# Antibody Fv designs against a HicA family toxin

The target is a HicA family addiction module toxin from Pirellulaceae.

Target sequence: MGNQPQLPAREVIRKLKTFGFEKDRQKGSHVVMRNDSTGRSVTIPDHGNKPIRKGTLNSILRQSGVDPDAFWNA

Starting Fv, numbered sequentially along each chain: VH: QVQLVESGGNVVQPGRSLRLSCTASGFSFSSYDIHWVRQAPDKGLEWVAIISNKAYMKFYADSVKGRFTISRDNSKDTLYLQMNSLRAEDTAVYYCAKMIGGKVPPRSKDVWGQGTTVTVSS VL: DIQMTQSPSTLSASVGDRVTITCRASQSVKDSLAWYQQKPGKAPKLLIYKASTLASGVPSRFSGSGSGTEFTLTISGLQPDDFATYYCQQKYDSFTFGQGTKVEIK

Computed backbone of the complex, before any changes:
Amino acid sequence: MGNQPQLPAREVIRKLKTFGFEKDRQKGSHVVMRNDSTGRSVTIPDHGNKPIRKGTLNSILRQSGVDPDAFWNA
Amino acid sequence: QVQLVESGGNVVQPGRSLRLSCTASGFSFSSYDIHWVRQAPDKGLEWVAIISNKAYMKFYADSVKGRFTISRDNSKDTLYLQMNSLRAEDTAVYYCAKMIGGKVPPRSKDVWGQGTTVTVSS
Amino acid sequence: DIQMTQSPSTLSASVGDRVTITCRASQSVKDSLAWYQQKPGKAPKLLIYKASTLASGVPSRFSGSGSGTEFTLTISGLQPDDFATYYCQQKYDSFTFGQGTKVEIK
């Protein structure tokens, strides 16, 4: 539980932008990011400084297809 | 001249492995995501896999997931497809392609290779 | 995966005809739809991207329309060079192709 850094939405969004994701649209508190070249979209719950739940972050990473090591080092 | 050239197609028995290569020239290979697409004899086109420009993202069609691995060596401007546990239904012409994305293609155009033929039969 | 269904599967036409091919997606792909032409023994050639944008070097008799789930490729004034197989491809999620439409001489 305490071994992984806790990331707010803005940091997840920033990291995903380095892999070609861009904000596509927003649905309430949910930001949809899309990489047009790979055809992948992910949804990021944006609750300000509140960290994204670990399970939700794992799902975001899986859907994005970004190599986990590359993501954390971004 | 902008070009992609596939190689490595062969006739192999089911269960065997084969590695395809695709060499790029005339454009900045490392700037683009590249796809593999296949076409079985007398059949339609089937998307197989994509690899992102720096190889940090890879996706596969369900039909090949777990058996095929896409990779690239940007220092050699070369794309690869490692095909393991080959089946008769993998028999096809395999193309590599730089495809126009969906949204913002300034100066984008498709580049397709001529294809390389893989035949999997007993 | 998003299913792409083309109709018709085969179409007989004469030079000069106006032909229409339709493509339906199982869920919205917005405008992320391309049309390809393929002749036997050759790689596919891009005709239309983003549903309606003509690719470089493609004759203006080709046009595309639609968005969301319903798309149309139209060839106005069919030429001998246009007898080929046509595929739609969605690029919204996982790059699925339609099954193809063969346009042949009547």

All structures and binding outcomes described here are computational predictions, not measurements.

## 1. Heavy positions 50 and 59

Histidine in place of heavy Ile50 and glutamine in place of heavy Phe59, both in CDR-H2, are together computed to be unfavorable. In the parent, here the starting design, both residues pack against target Thr38, and Phe59 also meets target Arg40, Ser64 and Gly65. The variant has no reliable pose. Polar side chains may suit this patch poorly, but the replacements cannot be judged separately.

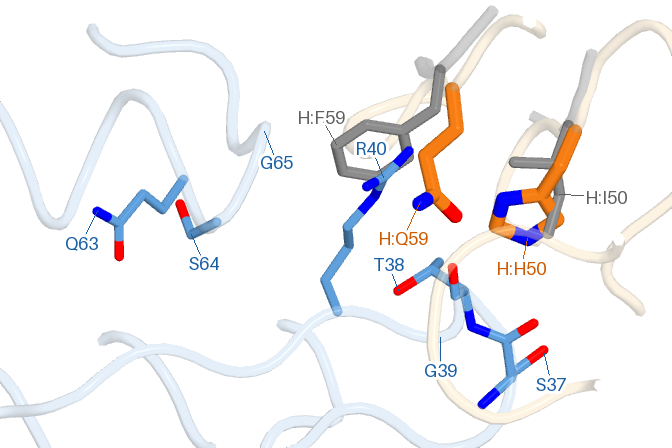
Heavy His50 and Gln59 laid onto the parent's pose near target Thr38, Arg40, Ser64 and Gly65, with old side chains gray, new ones orange and target residues blue. Each close-up shows one of several predicted models, with close polar atoms joined by dashes; the discussion ignores those that don't recur across predictions.

## 2. Light positions 32 and 91

With tyrosine in place of light Ser32 (CDR-L1) and glutamine in place of light Lys91 (CDR-L3), the design is computed to be strongly favorable. Serine makes no steady target contact, whereas tyrosine packs against target Arg34 and Asp36 and hydrogen-bonds to Asp36. Position 91 keeps its backbone hydrogen bond to Arg34, while heavy Lys103 stops packing on Asp36. The ring's added contacts are a plausible cause, though removing a positive charge near Arg34 could also help. This design becomes the parent.

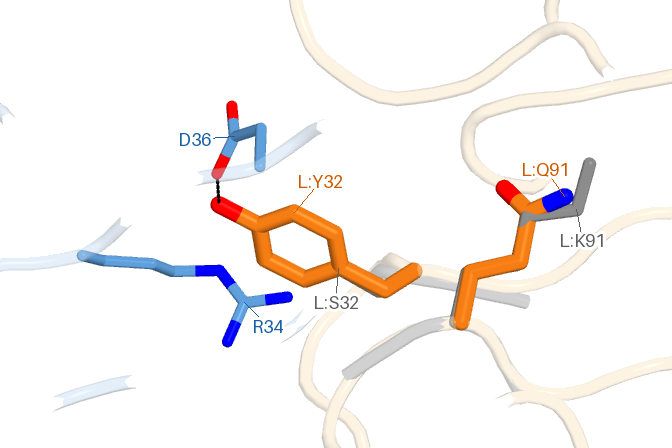
Light Tyr32 and Gln91 with target Arg34 and Asp36.

## 3. Heavy positions 52 and 103

Aspartate in place of heavy Ser52 (CDR-H2), combined with tyrosine in place of heavy Lys103 (CDR-H3), is computed to be strongly unfavorable. In the parent, Ser52 only grazes target Thr38, and Lys103 lies at the edge of target Glu22 and Asp36. The variant cannot be placed reliably, and these slight contacts do not explain so large a loss.

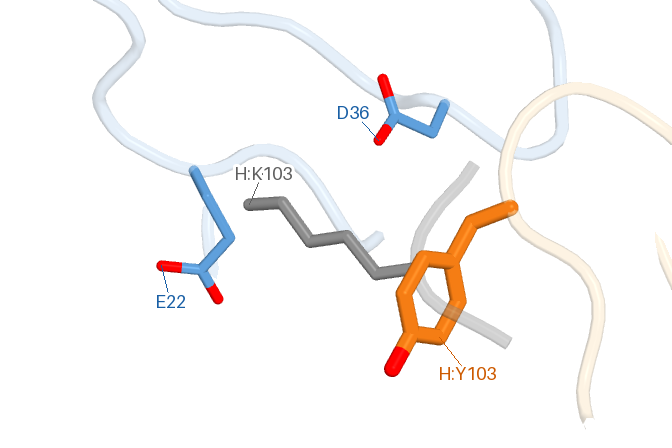
Heavy tyrosine in place of Lys103, with target Glu22 and Asp36.

## 4. Light positions 32 and 93

This design has glutamate in place of light Tyr32 and asparagine in place of light Asp93 (CDR-L3), and is computed to be highly unfavorable. Glutamate gives up the ring's contacts and brings a negative charge close to target Asp36. Neutral asparagine loses the salt bridge to target Arg40. Either change could outweigh the backbone hydrogen bond that appears between light Ser94 and target Gly39.

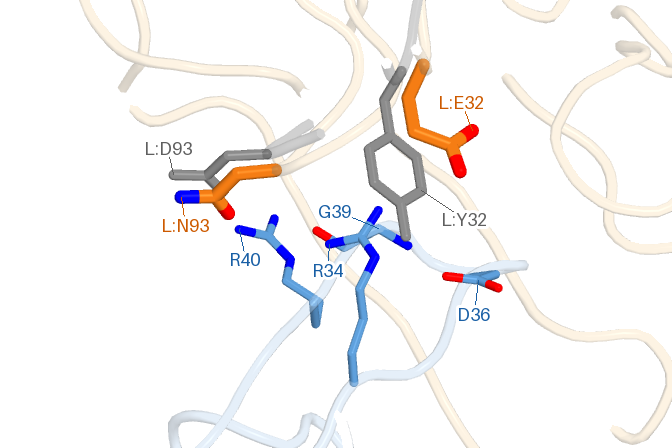
Light Glu32 and Asn93 with target Arg34, Asp36, Gly39 and Arg40.

## 5. Light position 95

On its own, tyrosine in place of light Phe95 (CDR-L3) is computed to be strongly unfavorable. Phenylalanine packs against target Thr38, and the variant yields no dependable pose. Because the only addition is a hydroxyl, the site may be too tight for it or unable to repay the cost of burying it.

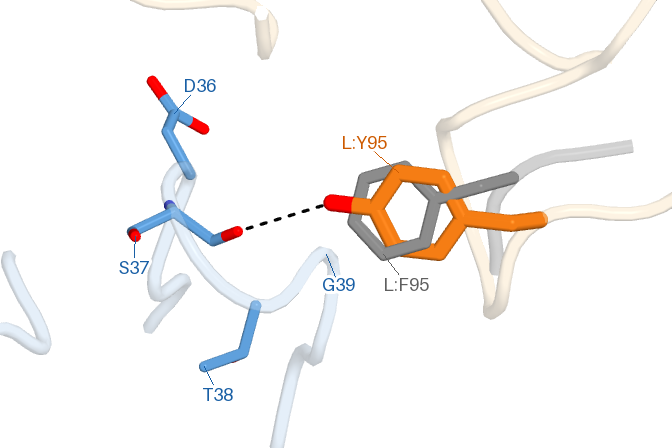
Light tyrosine in place of Phe95, with the target stretch from Asp36 to Gly39.

## 6. Heavy position 56 and light position 92

Tryptophan in place of heavy Tyr56 (CDR-H2), with glutamine in place of light Tyr92 (CDR-L3), is computed to be unfavorable. Tryptophan preserves packing on target Phe19 and Ala70 and the backbone hydrogen bond with target Asp67. Glutamine keeps the backbone bond to target Arg34 but no longer packs against it. Light Tyr32 also loses hold of target Asp36, although heavy Lys103 gains a backbone bond there. The lost contacts point to the light chain, without isolating the cause.

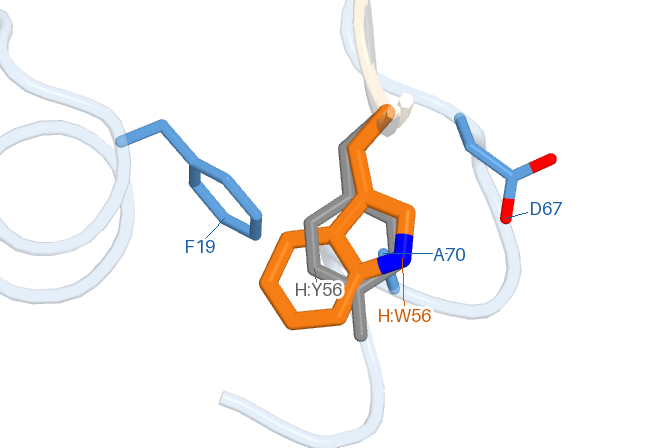
Heavy tryptophan in place of Tyr56, with target Phe19, Asp67 and Ala70.

## 7. Heavy position 50

Valine in place of heavy Ile50 is computed to be unfavorable by a wide margin. Shorter by one carbon, valine no longer packs against target Thr38 and merely brushes target Ser37. Hydrophobic character alone seems insufficient, and isoleucine's reach and shape probably matter.

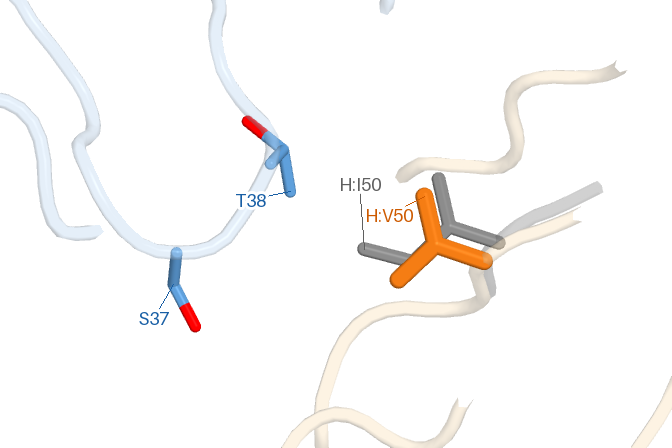
Heavy valine in place of Ile50, with target Ser37 and Thr38.

## 8. Light positions 93 and 95

The pairing of glutamate in place of light Asp93 with tyrosine in place of light Phe95 is computed to be strongly unfavorable. The longer acid leaves target Arg40, forming a salt bridge with target Arg34 and a hydrogen bond to target Ser41. Tyrosine trades packing on target Thr38 for a hydrogen bond to the backbone of target Ser37, and light Ser94 bonds to target Gly39 through the backbone. Since Tyr95 alone already fares badly, glutamate's own effect is unclear.

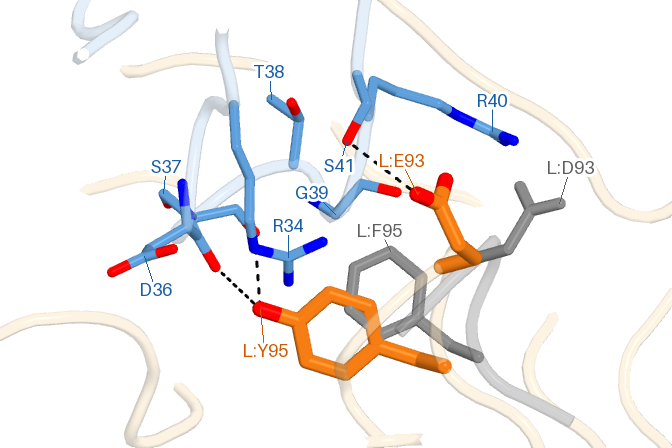
Light Glu93 and Tyr95 with target Arg34, Ser37, Thr38, Arg40 and Ser41.

## 9. Heavy position 56

Phenylalanine in place of heavy Tyr56 is computed to be essentially neutral. The ring still rests on target Phe19 and Ala70, both in helices, and the backbone bond with target Asp67 persists. The hydroxyl appears dispensable. The parent, with Tyr56, is retained.

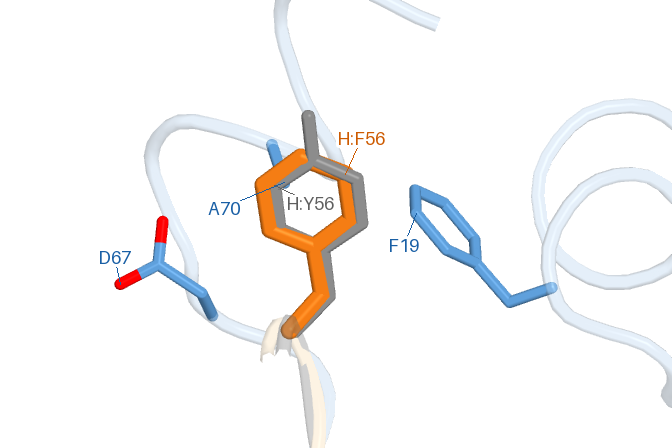
Heavy phenylalanine in place of Tyr56, with target Phe19, Asp67 and Ala70.

## 10. Heavy positions 56 and 102

A design with glycine in place of heavy Tyr56 and serine in place of heavy Gly102 (CDR-H3) is computed to be highly unfavorable. No reliable pose emerges. Glycine removes the ring that covers target Phe19 and Ala70 and may loosen the loop. Gly102 has only marginal contact with target Asp36, but a side chain there could disturb CDR-H3, so the blame cannot be assigned.

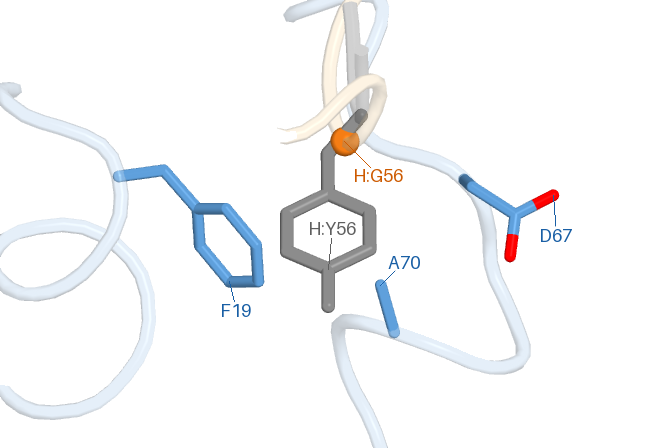
Heavy glycine in place of Tyr56, with target Phe19, Asp67 and Ala70.

## 11. Heavy position 59

Methionine in place of heavy Phe59 is computed to be strongly unfavorable. The parent's ring spans target Thr38, Arg40, Ser64 and Gly65, whereas the variant has no well-defined pose. Methionine is also hydrophobic, which suggests that this surface needs a flat, rigid side chain. The first design, with glutamine here, is consistent with that reading.

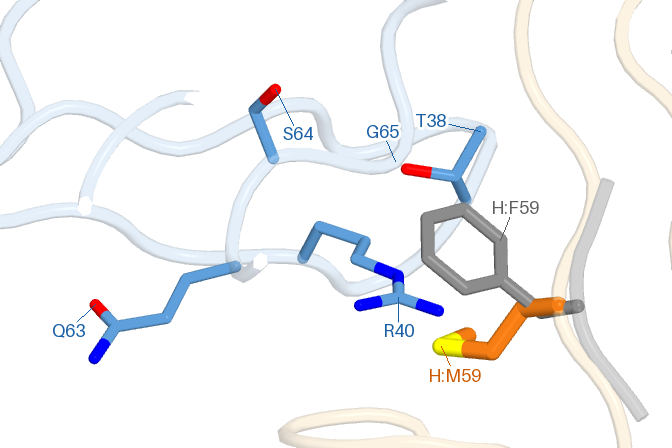
Heavy methionine in place of Phe59, with target Thr38, Arg40, Ser64 and Gly65.

## 12. Heavy position 33 and light position 95

Asparagine in place of heavy Asp33 (CDR-H1) accompanies tyrosine in place of light Phe95, and the result is computed to be strongly unfavorable. Asparagine keeps the hydrogen bond to target Ser37 and adds one to its backbone. Tyrosine packs on target Thr38 and bonds to the backbones of Ser37 and Thr38. These contacts do not explain the loss, but every design carrying Tyr95 fares badly, even when its hydroxyl finds partners.

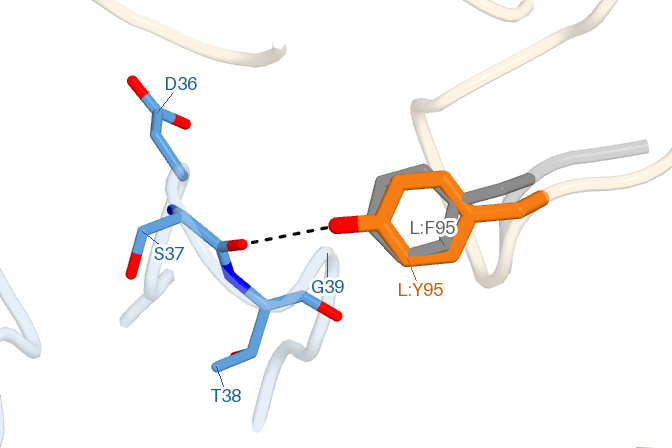
Light tyrosine in place of Phe95, with target Asp36, Ser37, Thr38 and Gly39.

## 13. Heavy position 103 and light position 32

Together, aspartate in place of heavy Lys103 and valine in place of light Tyr32 are computed to be highly unfavorable. The variant cannot be positioned with confidence. Aspartate would put a negative charge near target Glu22 and Asp36, and valine lacks the ring and hydroxyl that engage target Arg34 and Asp36. Either could be responsible.

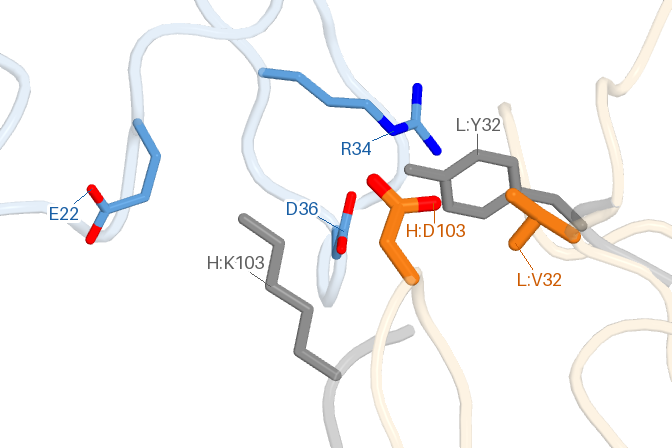
Heavy Asp103 and light Val32 laid onto the parent's pose, with target Glu22, Arg34 and Asp36.

## 14. Heavy position 50 and light position 32

Threonine in place of heavy Ile50, with proline in place of light Tyr32, is computed to be strongly unfavorable. No dependable pose is found. Threonine is shorter and more polar than the isoleucine that meets target Thr38. Proline cannot reproduce tyrosine's contacts with target Arg34 and Asp36 and may distort CDR-L1. Both could contribute.

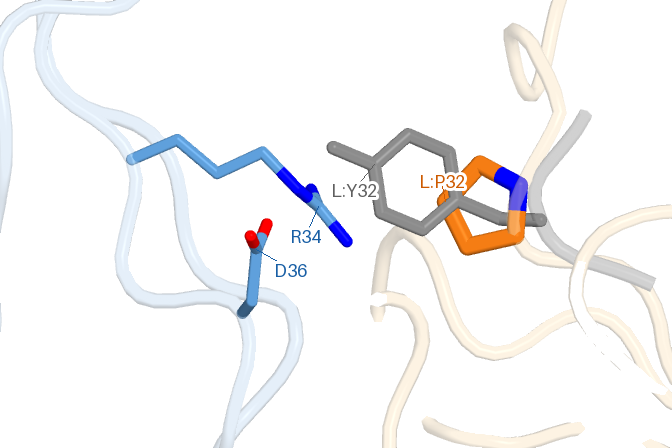
Light proline in place of Tyr32, with target Arg34 and Asp36.

## 15. Heavy position 57

Isoleucine in place of heavy Met57 (CDR-H2) is computed to be strongly favorable. It keeps packing against target Thr38, Gly65 and Val66 but gives up target Phe19 and Phe21. Heavy Lys58 gains a backbone hydrogen bond with Gly65, while heavy Phe59 loses its packing on target Thr38, Ser64 and Gly65. The lost packing makes the gain hard to explain by contacts alone; the stiffer, branched side chain may seat the loop better. This design becomes the parent.

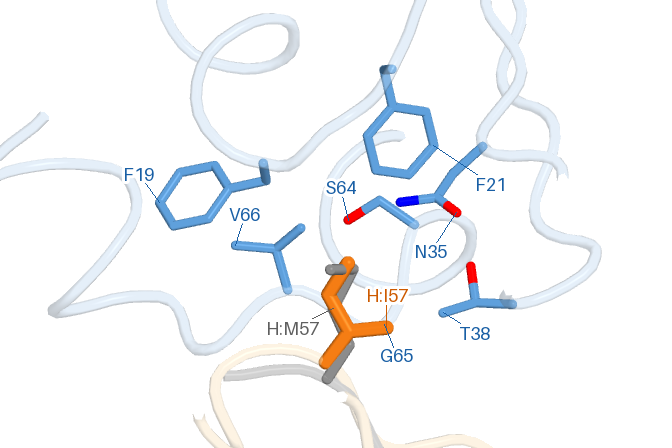
Heavy isoleucine in place of Met57, with target Phe19, Phe21, Thr38, Gly65 and Val66.

## 16. Light positions 30 and 94

Arginine in place of light Lys30 (CDR-L1) and leucine in place of light Ser94 (CDR-L3) are jointly computed to be favorable. Arginine, like lysine, forms a salt bridge with target Asp24 while lying near the like-charged target Arg25. Where serine hardly reaches the target, leucine packs on Arg40 and makes a backbone hydrogen bond with Gly39. Elsewhere, heavy Phe59 regains target Ser64 and Gly65, and heavy Lys103 forms a backbone bond to target Asp36. The heavy Lys58 bond and light Tyr92 packing are lost. Leucine's contacts offer the likelier explanation, though neither replacement is tested alone. Both are kept.

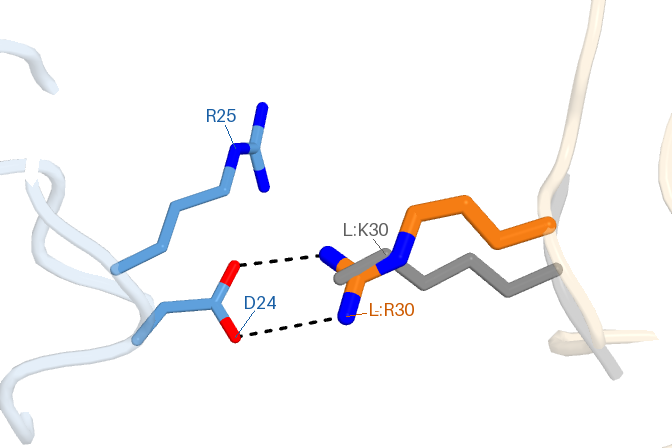
Light arginine in place of Lys30, with target Asp24 and Arg25.

## What the predictions favor

Design 16 is the best overall and is predicted to bind far better than the starting design, with a confidently modelled interface. It carries heavy Ile57 and light Arg30, Tyr32, Gln91 and Leu94.

Final sequence: VH: QVQLVESGGNVVQPGRSLRLSCTASGFSFSSYDIHWVRQAPDKGLEWVAIISNKAYIKFYADSVKGRFTISRDNSKDTLYLQMNSLRAEDTAVYYCAKMIGGKVPPRSKDVWGQGTTVTVSS VL: DIQMTQSPSTLSASVGDRVTITCRASQSVRDYLAWYQQKPGKAPKLLIYKASTLASGVPSRFSGSGSGTEFTLTISGLQPDDFATYYCQQQYDLFTFGQGTKVEIK

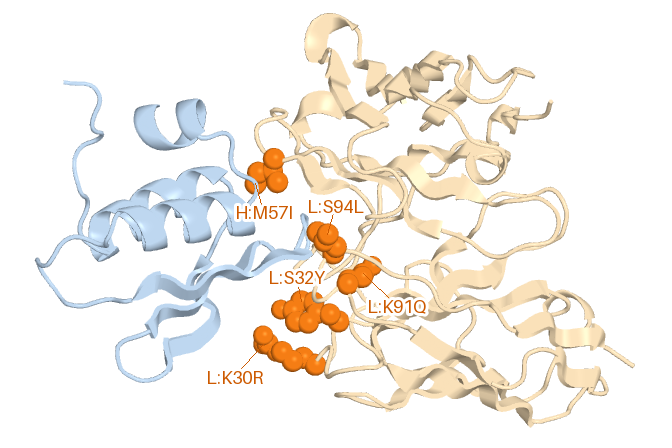
The final complex, with the target pale blue, the binder pale orange and side chains that differ from the start as orange spheres.

The predictions favor closely fitted nonpolar side chains around target Thr38: isoleucine at heavy 50 and 57 and phenylalanine at light 95. Next to them, heavy 59 favors phenylalanine over target Arg40, Ser64 and Gly65. Heavy 56 accepts either tyrosine or phenylalanine against target Phe19 and Ala70.

On the polar side, the best design sets light Tyr32 against target Arg34 and Asp36, with the backbones of light 91 and 92 also holding Arg34. Light Asp93 and Leu94 engage target Arg40, a basic residue at light 30 pairs with target Asp24, and heavy Asp33 bonds to target Ser37. Support for these choices comes from modelled contacts and paired replacements.

The clearest things to avoid are a shorter side chain at heavy 50, a flexible one at heavy 59 and a hydroxyl on the ring at light 95. Designs that remove light Tyr32 or put an acid near target Asp36 are also disfavored, although each carries a second replacement.